# An antibody Fv against elongation factor 1-beta

The target is elongation factor 1-beta from Euryarchaeota.

Target sequence: MGEVVATVKLMPESPDVDLEQMKIDAQNVVSEDAELHKIDEEPIAFGLVALNVMFIIDDGEGGTEIVEEKLAKLPNVNSVEVLDVRRLM

Starting Fv, numbered sequentially along each chain: VH: QVQLVQSGAEVKKPGSSVKVSCKASGYTSGYYAYEWVRQAPGQGLEWMGIILTYKGQTDYNQRFKGRVTITADESTSTAYMELSSLRSEDTAVYYCARRDLLENFSNVLWGQGTLVTVSS VL: DIVMTQTPLSLSVTPGQPASISCRSSQSLLDSYGHQLLHWYLQKPGQSPQLLIYEGSNRASGVPDRFSGSGSGTDFTLKISRVEAEDVGVYYCMQSFQDHSTFGQGTKLEIK

Predicted structure:
């Protein structure tokens, strides 16, 4: 059992979503259970921009899934996809 | 662009110690690993050890039997490798490499190498 | 320590022809998160090692697509589809499982 770094992709519901507010909401949700490292924008197509959220969490019971579930419940988030998880320590 | 710059070549006598430095350009604080690898003339690459800058955790190649010590100074972005009780067989080029532990392995950087010559 | 065994140790290739190098580990290099912790380096004469392939099959930035890595677990292969003169040097596989690394013995590639 140890720390992992996870990267998850948040797809917004539409190109009209306020990305700066979505970043703030994601930061608040992640910080409840993990250490936020960064959030990057990834242009997709037709004005749609995804957020790639990287965070550090103890890979104990529940692990990254707790954060994923909370992020998926955010109002402007259409989907959450785990892009990568890797051992930190 | 970050580069790793190592200290200059050294000539040492048997029984002495050498300390090689490896400085990362640009200030970065975070989750890095510094590894040390050596290469004797005409030989392959030999891993010596690693330090993780988070909490200073180290691990070493047992072939050196405790003769190697790796340290890091986060305030100067510099890693060090000290090899003690030098023998002629320790004549080699010594490389440092740095990995960003938050990224995939593709972010590895290598220093230019430091020649250490051990002669009587 | 995880032992890394490369074959062949020396390879002489006519320009334009393919080359293949095998690397076998004494235990699986697949970690709990699905990463194959096996990497390939090229060391050209007089230079530091240069990353070619990371985590089994991914090309490092700037590496030509004639280089490819494959394999999983304990058995890995580096292929060069058409060898060029600039490919001369020594190829090493390297494992990084649990932050305790080892290198293969190296494969010297020469042009015939």
């Amino acid at each position: 059992m140890g720390e992992v770094v996870a990267t998850v992709k948040l797809m917004p519901e539409s190109p009209d979503v306020d990305l700066e507010q979505m970043k703030i909401d994601a930061q608040n949700v992640v910080s409840e259970d993990a250490e936020l490292h960064k959030i990057d924008e990834e242009p997709i197509a037709f004005g749609l921009v995804a957020l790639n959220v990287m965070f550090i969490i103890d890979d104990g019971e529940g692990g990254t899934e707790i954060v994923e579930e909370k992020l998926a419940k955010l109002p402007n988030v259409n989907s959450v996809e785990v892009l990568d998880v890797r051992r930190l320590m | 662009q970050v580069q790793l710059v190592q200290s200059g070549a050294e000539v040492k006598k048997p029984g002495s110690s050498v300390k090689v430095s490896c400085k990362a350009s640009g200030y970065t604080s975070g989750y890095y690993a510094y590894e040390w690898v050596r290469q004797a003339p005409g030989q392959g690459l030999e891993w010596m050890g690693i330090i993780l800058t988070y909490k200073g955790q180290t691990d070493y190649n047992q072939r050196f039997k405790g003769r190697v010590t790796i340290t890091a100074d986060e305030s100067t972005s510099t890693a060090y490798m000290e090899l003690s009780s030098l023998r002629s067989e320790d004549t080699a080029v010594y490389y440092c490499a740095r990995r960003d532990l938050l990224e995939n392995f593709s972010n590895v950087l290598w220093g230019q190498g430091t020649l250490v010559t051990v002669s009587s | 320590d995880i032992v890394m065994t490369q074959t062949p140790l020396s390879l002489s290739v006519t320009p334009g022809q393919p080359a293949s190098i095998s690397c076998r580990s004494s235990q699986s290099l697949l970690d709990s998160y699905g990463h194959q912790l096996l990497h390939w380096y090229l060391q050209k004469p007089g230079q530091s090692p240069q990353l070619l392939i990371y985590e089994g099959s991914n090309r490092a930035s700037g590496v030509p697509d004639r280089f490819s890595g494959s394999g999983s677990g304990t058995d890995f292969t580096l292929k060069i589809s058409r060898v060029e003169a600039e490919d001369v040097g020594v190829y090493y596989c390297m494992q990084s499982f649990q932050d305790h690394s080892t290198f293969g013995q190296g494969t010297k590639l020469e042009i015939k």

Every structure described here, and every gain, loss or tie, is computed rather than measured.

## The CDR3 loops beside target R86 and R87

Round 1 makes light-chain Q98E+D99N in CDR-L3, where Q98 grazes target R87 and D99 forms a salt bridge with it. The change leaves predicted affinity about the same. E98 finds no steady partner, N99 only brushes target L88, and light-chain Y33 loses its packing on R87. The D99 salt bridge therefore seems dispensable. The starting design remains the baseline, the best design so far, on which each new round is built.

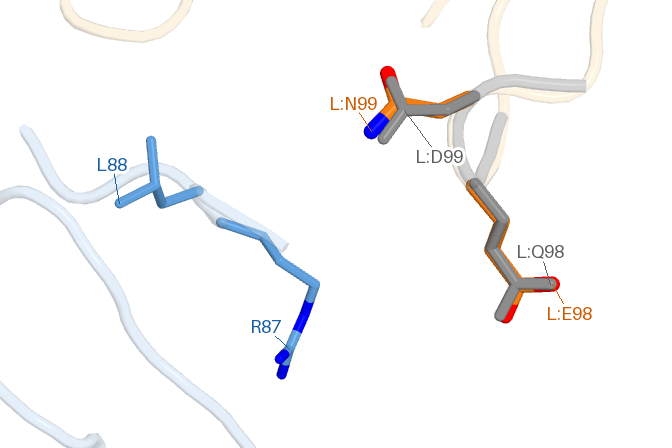
Light-chain Q98E+D99N near target R87 and L88, with old side chains in gray, new ones in orange and target residues in blue. In every panel, a dashed line is a polar contact in that particular model; the text goes by what most predictions agree on, which may be fewer bonds.

Round 2 pairs heavy-chain N104E in CDR-H3 with light-chain Q98Y, replacing residues that skim target R86 and R87, respectively. Modelled engagement of the target persists essentially unchanged. Y98 rests against R87, while E104 stays marginal to R86 despite its complementary charge. Placing an acid near an arginine does not guarantee a salt bridge, and neither mutation is kept.

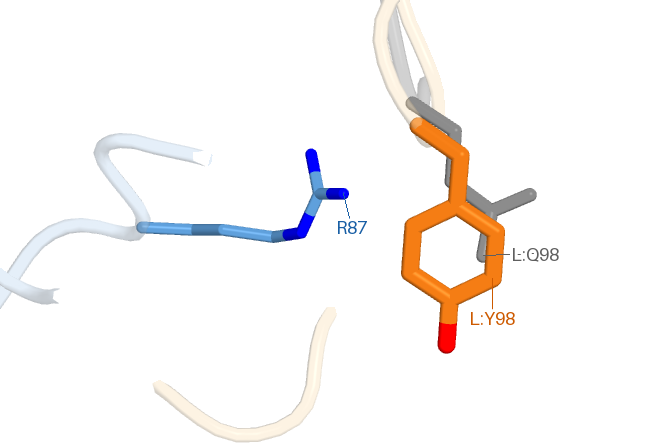
Light-chain Q98Y beside target R87.

## CDR-L1 and the hydrophobic contacts of CDR-H3

Round 3 combines heavy-chain L101F with light-chain H35R. L101 packs against target L88; H35, in CDR-L1, hydrogen-bonds to target D84 and the V85 backbone and lies against R86. The mutant is predicted to bind far less avidly than the baseline. No reliable pose emerges, so any explanation is tentative: arginine may fail to reproduce the histidine's compact bonding geometry while bringing positive charge close to target R86.

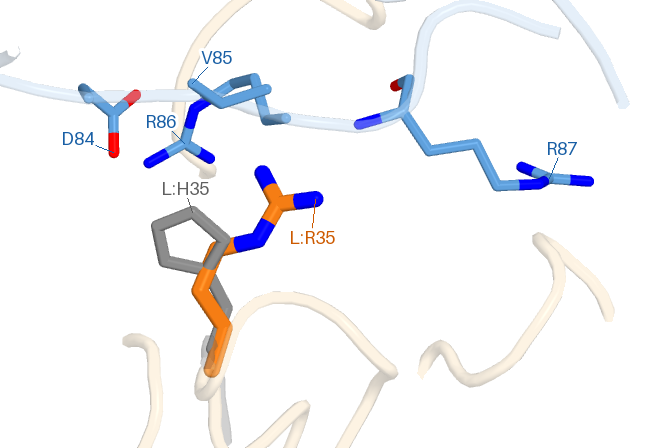
Light-chain H35R, laid onto the baseline pose, with target D84, V85, R86 and R87.

Round 4 tries heavy-chain Y54I+L101W+L102V with light-chain Y33V. In the heavy chain, Y54 touches target M89, L101 touches L88, and L102 nestles among V5, H37 and I56. Light-chain Y33 spans target V4, D59, V85, R86 and R87 and hydrogen-bonds to D59. The prediction flags this variant as probably far looser than the baseline. Its placement is uncertain. Two short valines could leave well-filled sites underpacked, but the four effects cannot be separated.

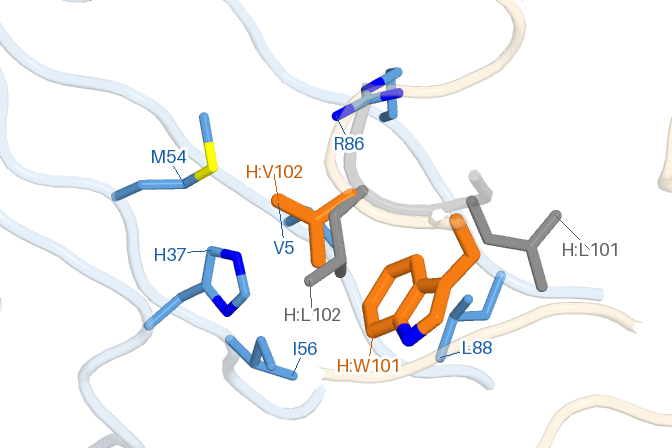
Heavy-chain L101W+L102V with target V5, H37, M54, I56, R86 and L88.

Round 5 introduces heavy-chain Y31F+L102Y and light-chain Y33R+D99S. Heavy-chain Y31, in CDR-H1, hydrogen-bonds to target E35 and contacts I56 and L88; the other three hold the target's V5 patch, D59 and R87, respectively. Swap these in and the Fv ends up a much weaker predicted binder, with no dependable pose. Losing two hydrogen-bonding hydroxyls may contribute, as may crowding at heavy-chain position 102.

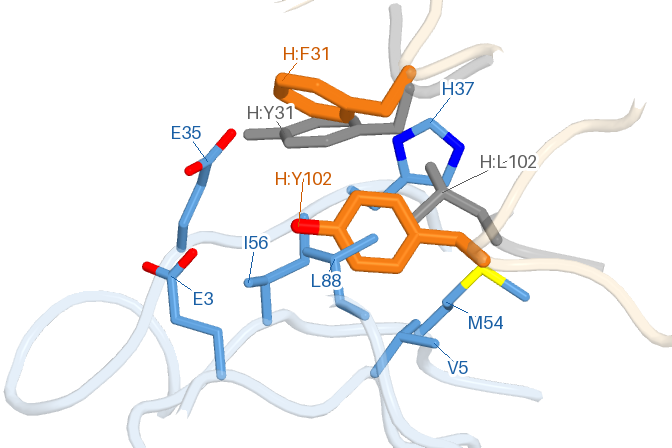
Heavy-chain Y31F+L102Y, laid onto the baseline pose, with target E3, V5, E35, H37, M54, I56 and L88.

## Polar contacts across the target's strands

Round 6 joins heavy-chain N104T to light-chain Q98D+D99N. N104 and Q98 lie at the fringes of target R86 and R87, and D99 pairs with R87. The change does not appreciably alter computed affinity. T104 now packs against R86, D98 takes over the R87 salt bridge, and N99 grazes target M89. Moving the acid one position along CDR-L3 looks like an even trade, and the baseline stands.

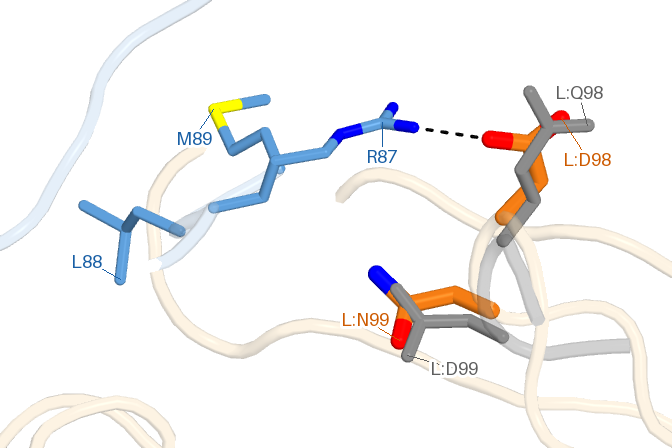
Light-chain Q98D+D99N near target R87, L88 and M89.

Round 7 makes heavy-chain Y31T+E103A. Y31 bonds to target E35 and covers I56 and L88, while E103 forms a salt bridge with target K38. Predicted engagement wanes. T31 merely brushes target H37, and A103 target R86. Heavy-chain Y54 picks up E35 and heavy-chain L52 reaches L88, but light-chain Y33 slips off target R87. The rearrangement apparently fails to repay the lost aromatic packing and ion pair.

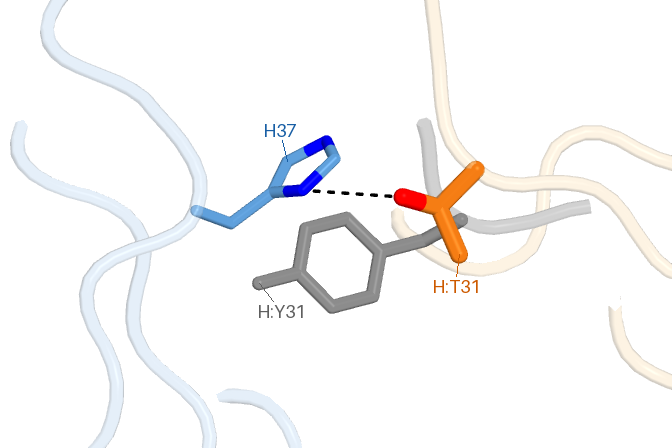
Heavy-chain Y31T beside target H37, with the old binder laid onto the new pose.

Round 8 combines heavy-chain Y54D+N104L with light-chain Y33V. Y54 contacts target M89, N104 skims R86, and Y33 stretches from target V4 and D59 to V85–R87. The mutant is expected to bind far less avidly than the baseline, and it cannot be placed with confidence. This is the third large loss involving light-chain Y33, which suggests that its broad ring matters, although other mutations accompany it each time.

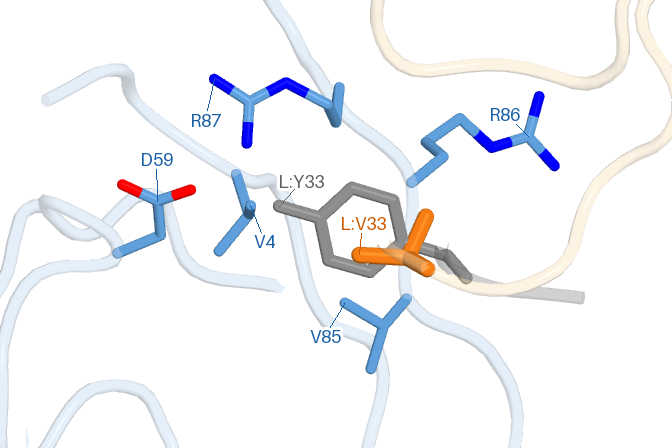
Light-chain Y33V with target V4, D59, V85, R86 and R87.

## The heavy-chain loops around the target's C-terminus

Round 9 tries heavy-chain Q57N+F105E with light-chain Q98D. The old residues make only glancing contact, with target M89, R86 and R87, respectively. The variant is flagged by the prediction as probably tighter, and it becomes the baseline. N57 and D98 have no steady partners, E105 remains at the edge of R86, and heavy-chain L101 gains packing on M89. These contacts do little to explain the gain, and no single mutation can claim it.

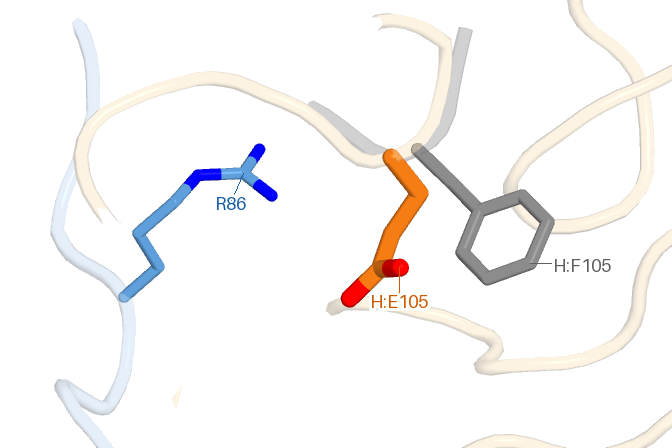
Heavy-chain F105E beside target R86.

Round 10 adds heavy-chain L52D in CDR-H2 and light-chain L37D in CDR-L1. L52 leans on target M89, while L37 has no consistent contact. With both swapped in, the Fv ends up a stronger predicted binder, and both are carried forward. D52 still meets M89, and D37 brushes target R87. Heavy-chain I50 now reaches M89, and heavy-chain Y54 contacts target E3 and bonds to E35. In exchange, heavy-chain Y54 and K55 release the M89 backbone, and heavy-chain Y31 leaves target L88. The gain may reflect this resettling of CDR-H2, extra negative charge near R87, or both.

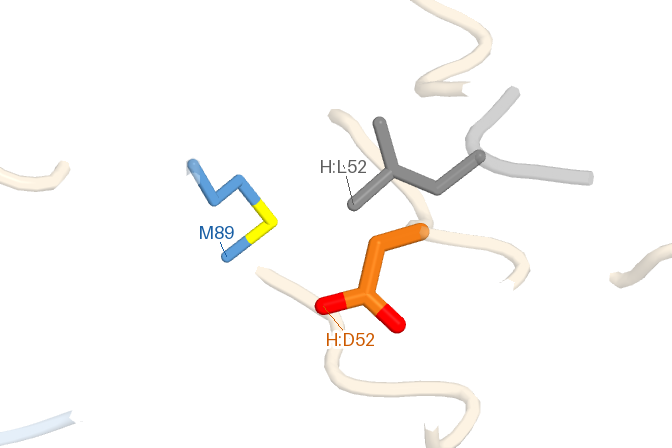
Heavy-chain L52D beside target M89.

Round 11 makes heavy-chain L101Y+E105Y. In this baseline, L101 packs against target L88 and bonds through its backbone to R86, while E105 lies against R86 in a salt bridge. The change leaves predicted affinity about where it was and is not kept. Y101 covers L88 and M89 and bonds to the M89 backbone, as does heavy-chain N57. However, Y105 scarcely reaches R86, and heavy-chain Y31 loses target E35 and I56. Gains and losses plausibly cancel.

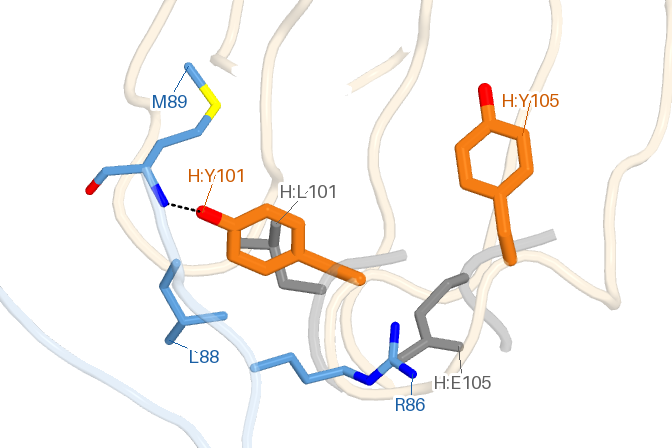
Heavy-chain L101Y+E105Y with target R86, L88 and M89.

Round 12 introduces heavy-chain E103G+E105Y and light-chain F97V+H100R. E103 hydrogen-bonds to target H37 and pairs with K38, and E105 pairs with target R86. F97 bonds to target R87 through its backbone, and H100 has no regular partner. Modelled engagement weakens. G103 offers only a backbone bond to R86, which Y105 merely grazes; V97 retains its backbone bond, and R100 stays unengaged. As in round 7, a decline accompanies removal of heavy-chain E103, suggesting that its hold on K38 is useful.

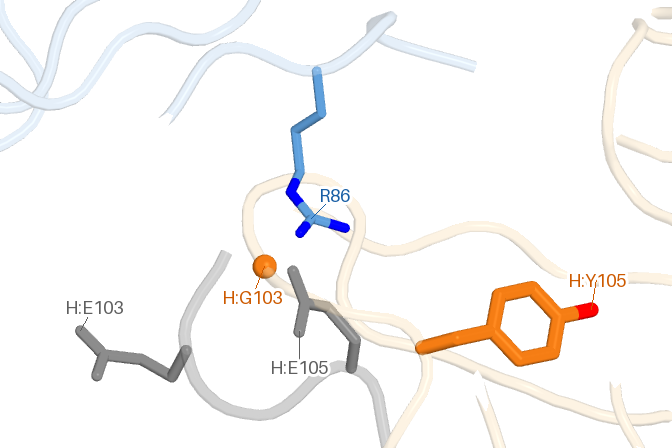
Heavy-chain E103G+E105Y near target R86, with the old binder laid onto the new pose.

## CDR-L1 at target D59 and D84

Round 13 makes light-chain Y33K+H35M. Y33 bonds to target D59 amid V4, V85 and R86, and H35 bonds to target D84 and the V85 backbone. The mutant is predicted to bind much less avidly than the baseline. K33 preserves most of the packing and even forms a salt bridge with D59, while M35 touches R86 but makes neither hydrogen bond. A new ion pair seemingly cannot replace two rigid rings with well-aimed polar groups.

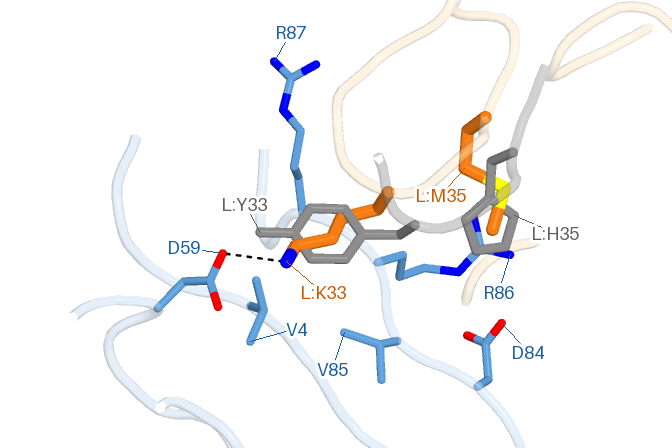
Light-chain Y33K+H35M with target V4, D59, D84, V85, R86 and R87.

Round 14 pairs heavy-chain E105D with light-chain Y33F, shortening the acid that meets target R86 and removing the hydroxyl that bonds to target D59. The prediction marks this pair as probably far looser than the baseline. D105 keeps the salt bridge but not the packing. F33 lies against target V4 and V85–R87 but loses D59, while heavy-chain Y54 and E103 lose their bonds to target E35 and H37. Given the earlier Y33 variants, the missing hydroxyl is the leading suspect, though it is not tested alone.

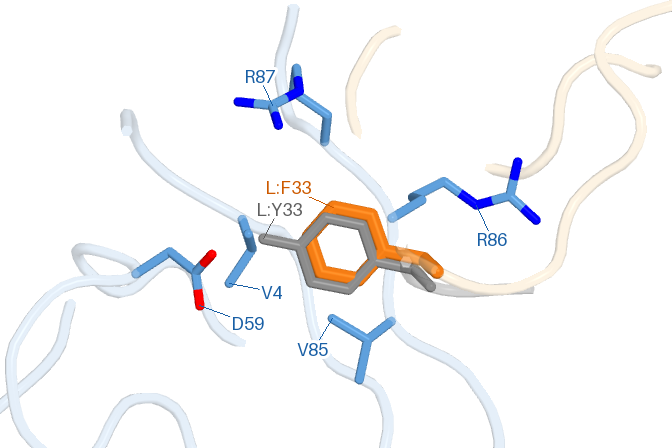
Light-chain Y33F with target V4, D59, V85, R86 and R87.

## Target R86 to M89 and the neighbouring acids

Round 15 combines heavy-chain L101Y+N104P+E105Y with light-chain D99W. L101 contacts target R86 and L88, and E105 pairs with R86; neither N104 nor D99 has a steady partner in this baseline. Swap in all four and the Fv becomes a stronger predicted binder, and the new baseline. Y101 and W99 both pack against target L88 and M89, bonding to the backbones of M89 and R87, respectively. P104 rests on R86, which Y105 only skims. Heavy-chain N57 gains M89 and L102 gains L88, while heavy-chain Y31 loses target I56 and E103 loses target H37.

Because the two tyrosines alone give a tie in round 11, the advance appears to need the proline, the tryptophan or both. Tryptophan may help enclose the target's tail, and proline may stiffen CDR-H3.

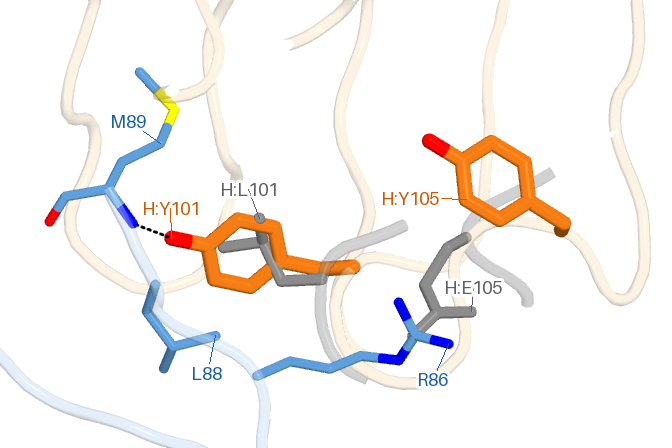
Heavy-chain L101Y+E105Y beside target R86, L88 and M89.

Round 16 makes heavy-chain I50V+Y54R+Y105R. I50 touches target M89, Y54 bonds to target E35 and covers I56 and L88, and Y105 grazes target R86. The change has no clear effect on computed affinity and is set aside. V50 still meets M89, R105 stays peripheral, and R54 forms salt bridges with target E3 and E35 while retaining I56. Losses elsewhere may offset these bridges: heavy-chain Y31 releases E35, heavy-chain D52 leaves M89, and light-chain W99 leaves L88.

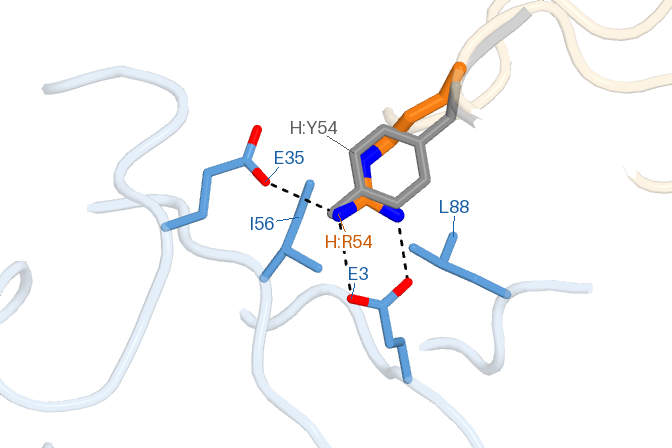
Heavy-chain Y54R with target E3, E35, I56 and L88.

Round 17 joins heavy-chain D52I to light-chain H35E+E55Q. D52 contacts target M89, H35 bonds to target D84 and lies on R86, and E55 in CDR-L2 forms a salt bridge with R86. Predicted engagement falls sharply, leaving no trustworthy pose. A glutamate facing D84 could be repelled, and glutamine cannot sustain the ion pair with R86, but the share of each mutation is unknown.

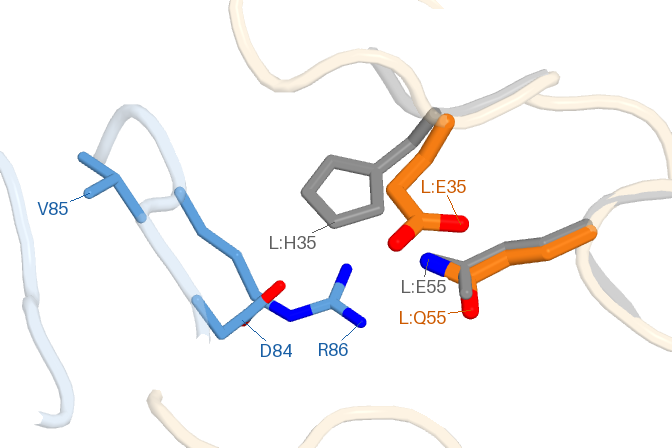
Light-chain H35E+E55Q, laid onto the baseline pose, with target D84, V85 and R86.

Round 18 restores four starting residues through heavy-chain D52L+Y101L+P104N and light-chain W99D. Together, the outgoing side chains contact target R86 through M89. The mutant is expected to bind less avidly than the baseline. L52 touches target L88 and M89, L101 keeps only L88, and N104 and D99 lack steady partners. Heavy-chain N57 also loses M89, although heavy-chain Y31 and E103 recover target I56 and H37. The result supports the value of enclosing the tail and bonding to its backbone.

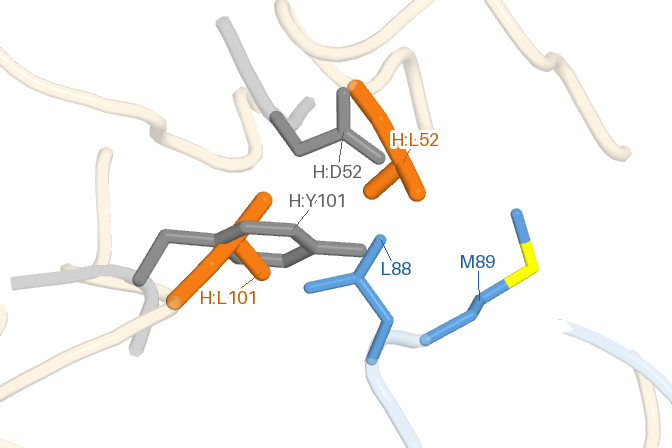
Heavy-chain D52L+Y101L with target L88 and M89.

## The whole interface

The best design is that of round 15, which has a confidently modelled interface and is predicted to bind far better than the start. It carries heavy-chain L52D+Q57N+L101Y+N104P+F105Y and light-chain L37D+Q98D+D99W.

Final sequence: VH: QVQLVQSGAEVKKPGSSVKVSCKASGYTSGYYAYEWVRQAPGQGLEWMGIIDTYKGNTDYNQRFKGRVTITADESTSTAYMELSSLRSEDTAVYYCARRDYLEPYSNVLWGQGTLVTVSS VL: DIVMTQTPLSLSVTPGQPASISCRSSQSLLDSYGHQDLHWYLQKPGQSPQLLIYEGSNRASGVPDRFSGSGSGTDFTLKISRVEAEDVGVYYCMQSFDWHSTFGQGTKLEIK

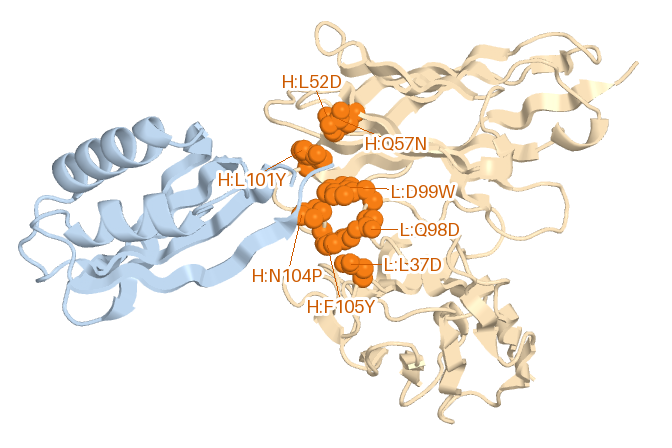
The final complex, with the target in pale blue, the binder in pale orange and side chains that differ from the start as orange spheres.

The predictions favor, above all, keeping light-chain Y33 and H35, rings that combine packing with hydrogen bonds to target D59 and D84. Every variant replacing either fares far worse, though always with more than one mutation. They also favor acids facing the target's basic residues: heavy-chain E103 at K38, light-chain E55 at R86 and, less decisively, light-chain D98 at R87. Heavy-chain L102 supplies a medium-sized hydrophobic side chain for the target's V5, H37 and I56 patch.

Around target L88 and M89, the favored arrangement uses aromatics that also bond to the backbone, heavy-chain Y101 and light-chain W99, supported by heavy-chain D52 and N57, with heavy-chain P104 against target R86. Heavy-chain positions 54 and 105 appear more tolerant. The predictions argue against shrinking the main contact residues, putting like charges face to face, and trading a well-packed CDR-L1 ring for a salt bridge.